The surface this binder covers on its target, a nuclear transport factor 2 family protein from Helicobacter, is made of a helical stretch, neighboring strands and short loops. It mixes aliphatic and aromatic side chains with polar and charged ones. The binder is a nanobody, whose variable loops are called CDR1, CDR2 and CDR3.

Target sequence: MTNISEYEAIIEVINTYLKGANSGKSELMKPAFANNAIMQGTNKDGSIVSGSIENLYKVIDESGEAKGAKSHIDVLYIGESIASVRVMIENWHGLHFTDLHQLFKSNGQWKIVAKAYHTH

Starting nanobody: DVQLVESGGGLVQAGGSLRLSCAASGFTVSKANMYWGRQAPGKGREWVSFIWRLFGWKAYASSVKGRFTISRDNAKNTLYLQMNNLKPEDTALYYCAKGPGGRGDDPESWGQGTQVTVSS

Residues are numbered sequentially along each chain, without an antibody numbering scheme. All structures and effects on binding here are computed, and none has been measured. Each design is compared with the baseline, the best design so far, and its changes are carried forward only if it becomes the new baseline.

The first design changes F to L at position 55 in CDR2, where the binder's ring rests against target M39, V49, N55, L56 and V59. Does this bring about stronger modeled binding than the baseline's?

Prediction: No, binding roughly matches the baseline. Leucine keeps target M39, V49 and V59, plus a backbone hydrogen bond to N43, but loses N55 and L56. A sizable nonpolar side chain seems sufficient in this setting.

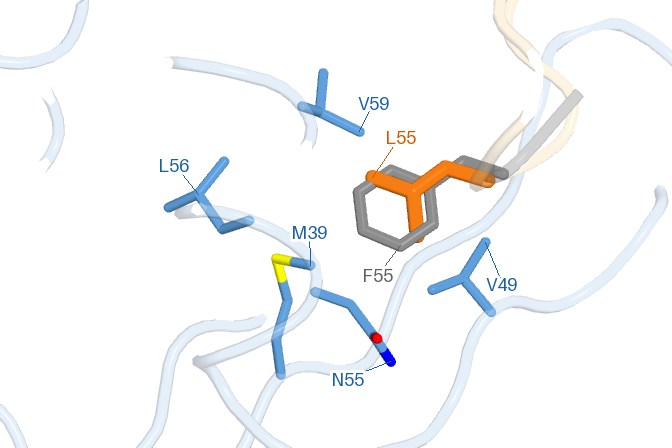
F to L at position 55, with the old side chain gray, the new one orange, and target M39, V49, N55, L56 and V59 blue. In every panel, a dashed line is a polar contact in that particular model; the text counts only contacts that most of the models share.

Binder L54 lies against target K58 and V59, while binder P100 grazes target E62. If we change L to Y at position 54 and P to R at position 100, do we lose predicted affinity?

Prediction: Yes, affinity falls sharply. The model finds no reliable bound arrangement, and this design cannot separate the effects of the two changes.

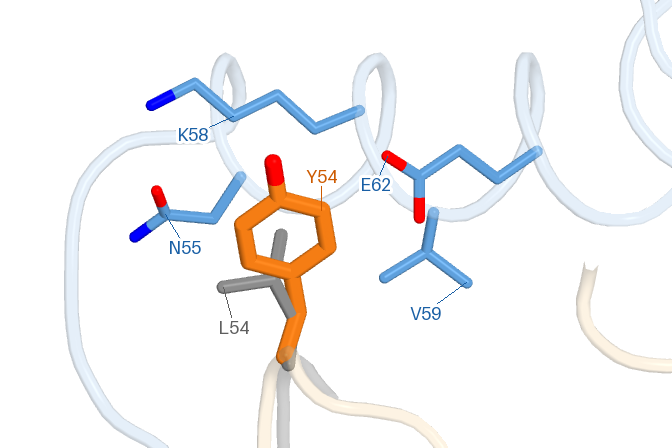
L to Y at position 54, beside target N55, K58, V59 and E62.

Binder F55 occupies the nonpolar patch around target M39, V49 and V59. After a change of F to S at position 55, would you expect the binder to attach better than before?

Prediction: No, it attaches far less well. Its placement becomes uncertain. Small, polar serine probably cannot cover the patch as phenylalanine or leucine does.

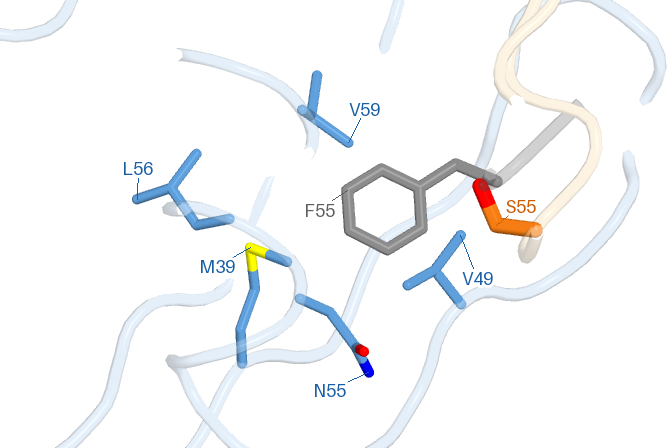
F to S at position 55, among target M39, V49, N55, L56 and V59.

Binder W52 hydrogen-bonds to target S63 and touches W92, H93 and L95, and binder R103 also meets that histidine. Does computed binding get worse or better with W to S at position 52 and R to S at position 103?

Prediction: Much worse, most likely. No dependable complex emerges. Losing the broad tryptophan ring is a plausible cause, though either change could contribute.

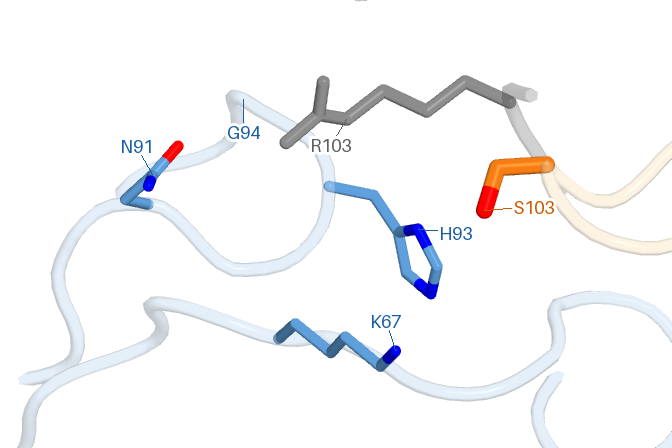
R to S at position 103, with the variant laid onto the earlier design's pose near target K67, N91, H93 and G94.

Suppose we change F to T at position 55, replacing the ring that spans target M39, V49 and the helix. Would the modeled binder hold on more firmly?

Prediction: No, far less firmly. The model cannot settle on a placement. Threonine offers a methyl group, but is probably still too short and polar for this patch.

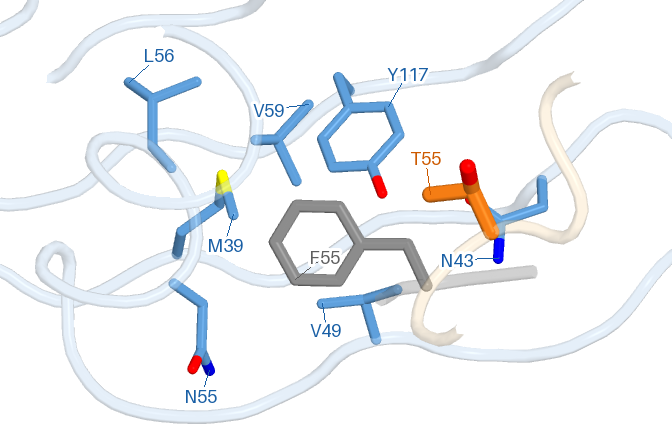
F to T at position 55, with target M39, N43, V49, N55, L56, V59 and Y117.

In CDR3, binder G101 only brushes target E62 and S63. Does G to R at position 101 strengthen predicted binding?

Prediction: Yes, stronger binding results, and this design becomes the baseline. R101 lightly touches target E62, S63 and G64. Binder K65, in the framework, gains a hydrogen bond to the backbone of target G94 and no longer sits near the like charge of target K44. Meanwhile, binder R53 loses its packing against target E62 while keeping their salt bridge, and binder G102 loses a backbone hydrogen bond to target S63. The benefit may come from this wider adjustment, since the arginine itself touches so little.

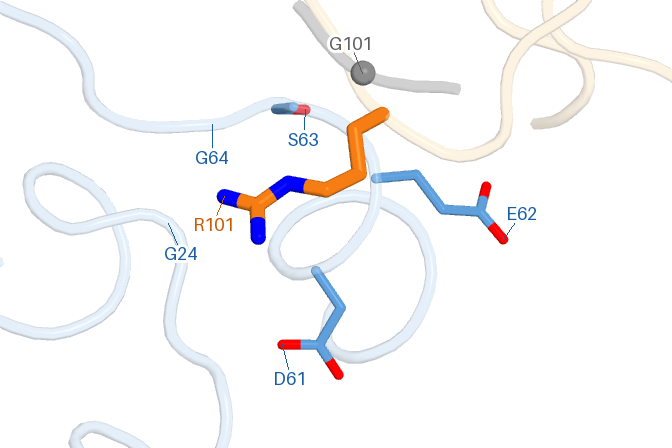
G to R at position 101, near target G24, D61, E62, S63 and G64.

Binder F55 still covers its nonpolar patch, while binder G104 has no lasting target contact. If we change F to L at position 55 and G to L at position 104, do we lose modeled affinity?

Prediction: Yes, affinity falls a long way. There is no trustworthy structure to explain why. Leucine at 55 is tolerated alone in the starting design, so the cause may lie in the combination or in the surrounding sequence.

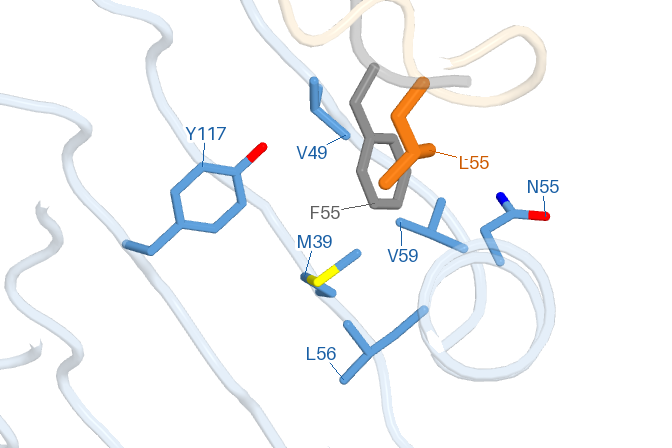
F to L at position 55, with target M39, V49, N55, L56, V59 and Y117.

Binder R53 forms a salt bridge with target E62. After R to S at position 53, is the binder expected to attach better?

Prediction: No, it attaches much less well. No clear docking position remains. Serine has neither the charge nor the reach of arginine, which suggests that pairing with this glutamate matters.

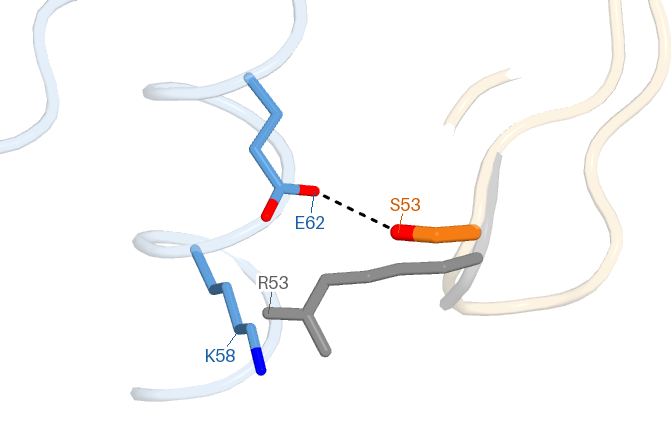
R to S at position 53, beside target K58 and E62.

In the baseline, binder W52 touches target V59, S63, W92, H93 and L95, and binder R53 pairs with target E62. Can you tell whether computed binding gets worse or better with W to L at position 52 and R to S at position 53?

Prediction: Far worse, most likely. The complex is again poorly defined. Serine at 53 is very costly alone, so we learn little about leucine at 52.

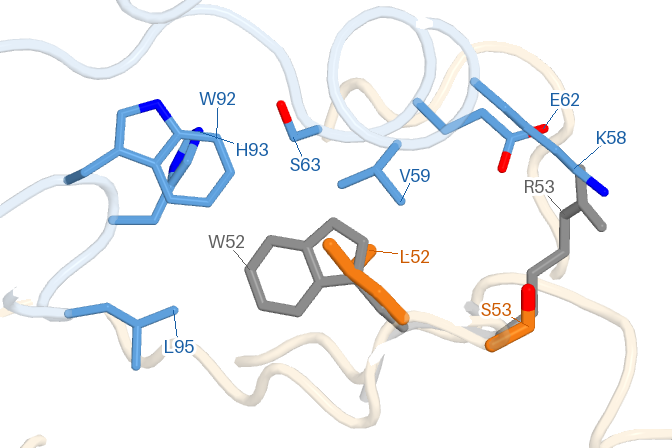
W to L at position 52 and R to S at position 53, with target K58, V59, E62, S63, W92, H93 and L95.

Binder P100 makes only glancing contact with target E62. With P to N at position 100, would the modeled binder hold the target more firmly?

Prediction: No, much less firmly. N100 packs against target E62 and binder W57 gains packing against target N43, while binder F55 loses target L56. These contacts hardly explain so large a drop. Proline's rigid ring may help hold CDR3 in a useful shape.

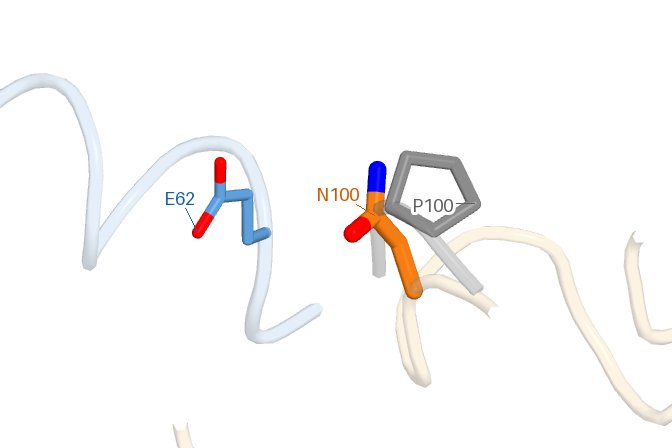
P to N at position 100, next to target E62.

Binder A59 just reaches target H93. Does A to Y at position 59 bring about stronger predicted binding?

Prediction: No, binding weakens greatly. The binder cannot be placed with confidence. A tyrosine ring may be too bulky for the space that alanine's methyl group occupies.

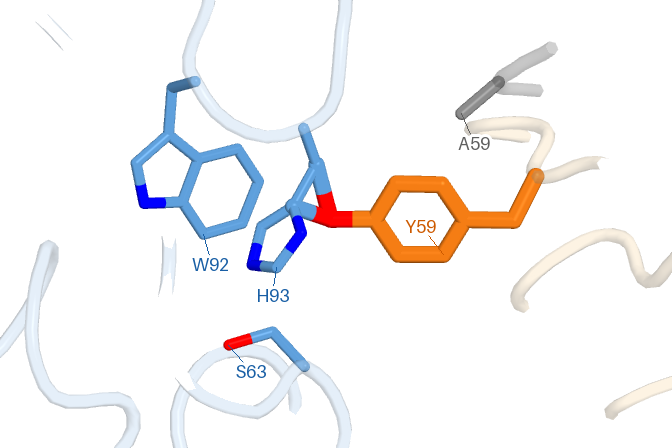
A to Y at position 59, near target S63, W92 and H93.

The ring of binder W52 reaches from target V59 to W92, H93 and L95, and the residue hydrogen-bonds to S63. If we change W to T at position 52, do we lose computed affinity?

Prediction: Yes, affinity falls steeply. No convincing bound structure appears. With the change made alone, the result points to position 52 itself, where threonine is probably too small to bridge helix and loop.

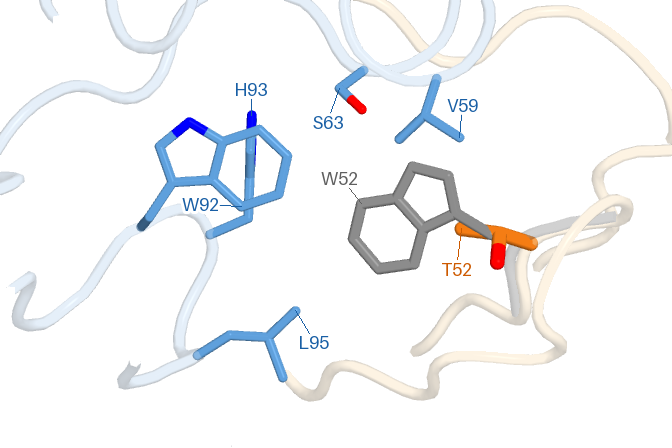
W to T at position 52, with the variant laid onto the earlier design's pose among target V59, S63, W92, H93 and L95.

Binder W57 nestles against target V59, W92, L95, F97 and Y117, and hydrogen-bonds to N43 and Y117. Would you expect better attachment after W to S at position 57?

Prediction: No, the binder attaches far less well. Its position is left unresolved. Serine likely leaves this aromatic hollow unfilled and may also forfeit the hydrogen bonds.

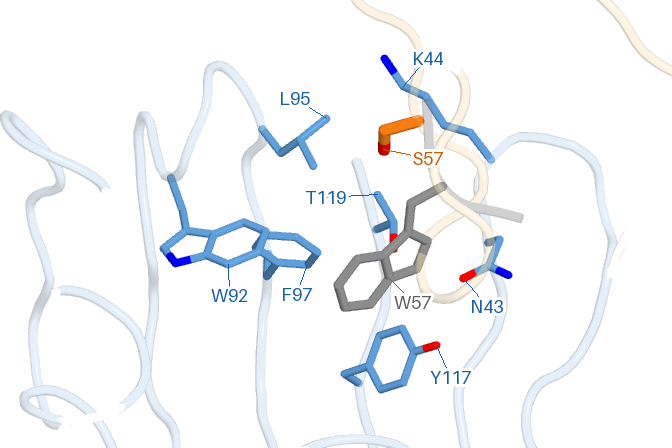
W to S at position 57, with target N43, K44, W92, L95, F97, Y117 and T119.

Binder L54 leans on K58 and V59 of the target helix. Does modeled binding get worse or better with L to Y at position 54 alone?

Prediction: Worse, most likely. Tyrosine touches the same residues, so the contacts leave the loss unexplained. Compact leucine may simply fit the helix surface better than a long, flat ring.

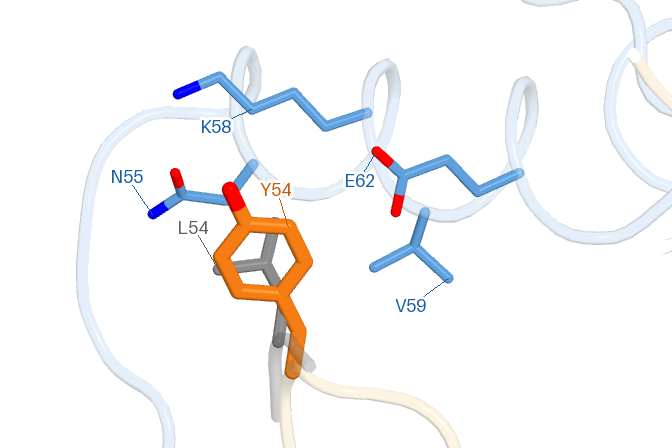
L to Y at position 54, alongside target N55, K58, V59 and E62.

Consider W to F at position 52, where the binder's tryptophan bonds to target S63 and touches V59, W92, H93 and L95. Would the modeled binder hold on more firmly?

Prediction: No, less firmly. Phenylalanine still packs against target V59, S63 and W92, but loses H93, L95 and the hydrogen bond, and binder F55 loses target L56. The drop is milder than with threonine, suggesting that an aromatic ring does part of the job, while tryptophan's extra area and ring NH do the rest.

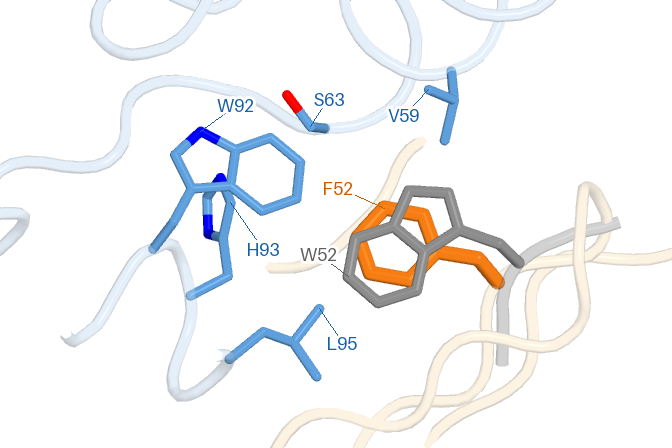
W to F at position 52, among target V59, S63, W92, H93 and L95.

In the current baseline, binder R103 has no persistent contact with the target. Does R to H at position 103 strengthen predicted binding?

Prediction: No, binding about matches the baseline, which stays in place. Histidine finds no steady partner either, and binder W52 loses its packing against target S63 at no evident cost. Arginine itself appears dispensable here.

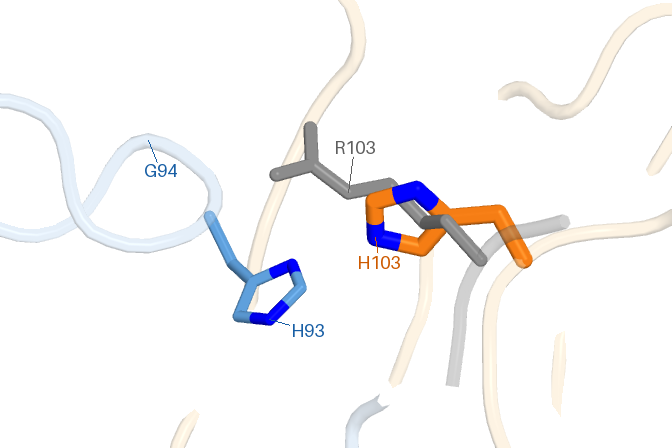
R to H at position 103, near target H93 and G94.

Neither R103 nor G104 of the binder touches the target consistently. If we change R to K at position 103 and G to L at position 104, do we lose computed affinity?

Prediction: No, we gain a great deal, and this design becomes the baseline. Neither new side chain makes steady target contact. Binder R53 regains its packing against target E62, while binder W52 loses packing against target S63, shifts that scarcely account for the gain. The pair may favor a better CDR3 shape, but neither change can take the credit alone. Leucine at 104 also appears in the much poorer design with leucine at 55, so its effect may depend on context.

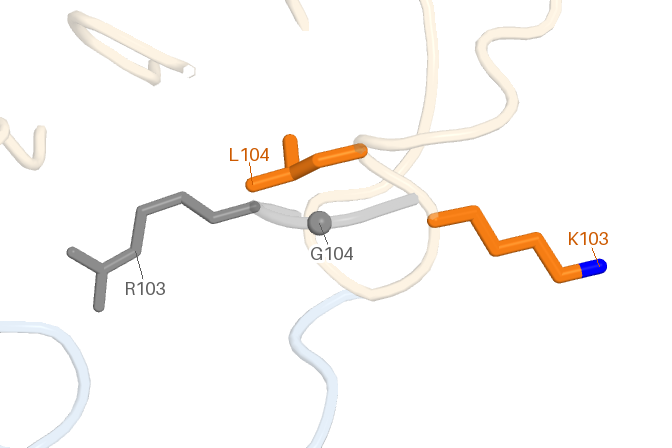
R to K at position 103 and G to L at position 104, with the old binder laid onto the new pose and no target residue close enough to draw.

This design is the best overall, with predicted binding far better than the start's. It carries G to R at position 101, R to K at position 103 and G to L at position 104.

Final nanobody: DVQLVESGGGLVQAGGSLRLSCAASGFTVSKANMYWGRQAPGKGREWVSFIWRLFGWKAYASSVKGRFTISRDNAKNTLYLQMNNLKPEDTALYYCAKGPRGKLDDPESWGQGTQVTVSS

In its confidently modeled interface, binder R101 shares a backbone hydrogen bond with target E62, rests against S63 and H93, and hydrogen-bonds to H93.

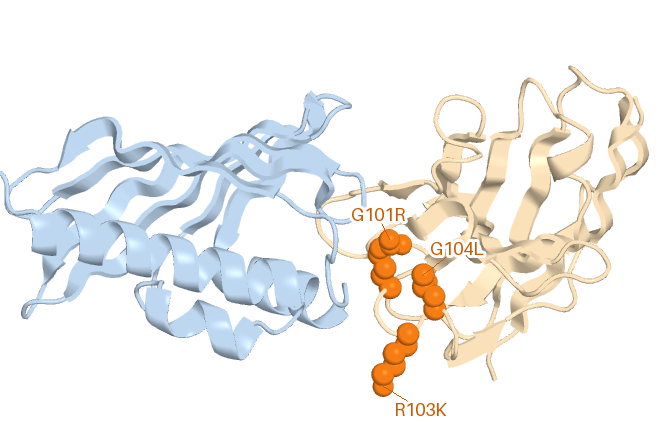
The whole final complex, with the target pale blue, the binder pale orange and the side chains that differ from the start as orange spheres.

For this target, the predictions favor an interface carried by CDR2. Binder positions 52 and 57 do best with tryptophan, which combines broad packing around target W92 and L95 with hydrogen bonds. Position 55 calls for a sizable nonpolar side chain against target M39, V49 and V59, with phenylalanine the safer choice and leucine tolerated in the starting design. Leucine suits position 54, and arginine at 53 supplies a salt bridge to target E62, which binder N33 also hydrogen-bonds.

In CDR3, the predictions favor proline at 100, arginine at 101, and lysine at 103 together with leucine at 104, a pair that probably acts indirectly. They argue against small polar residues at 52, 53, 55 and 57, phenylalanine at 52, tyrosine at 54 or 59, and asparagine at 100.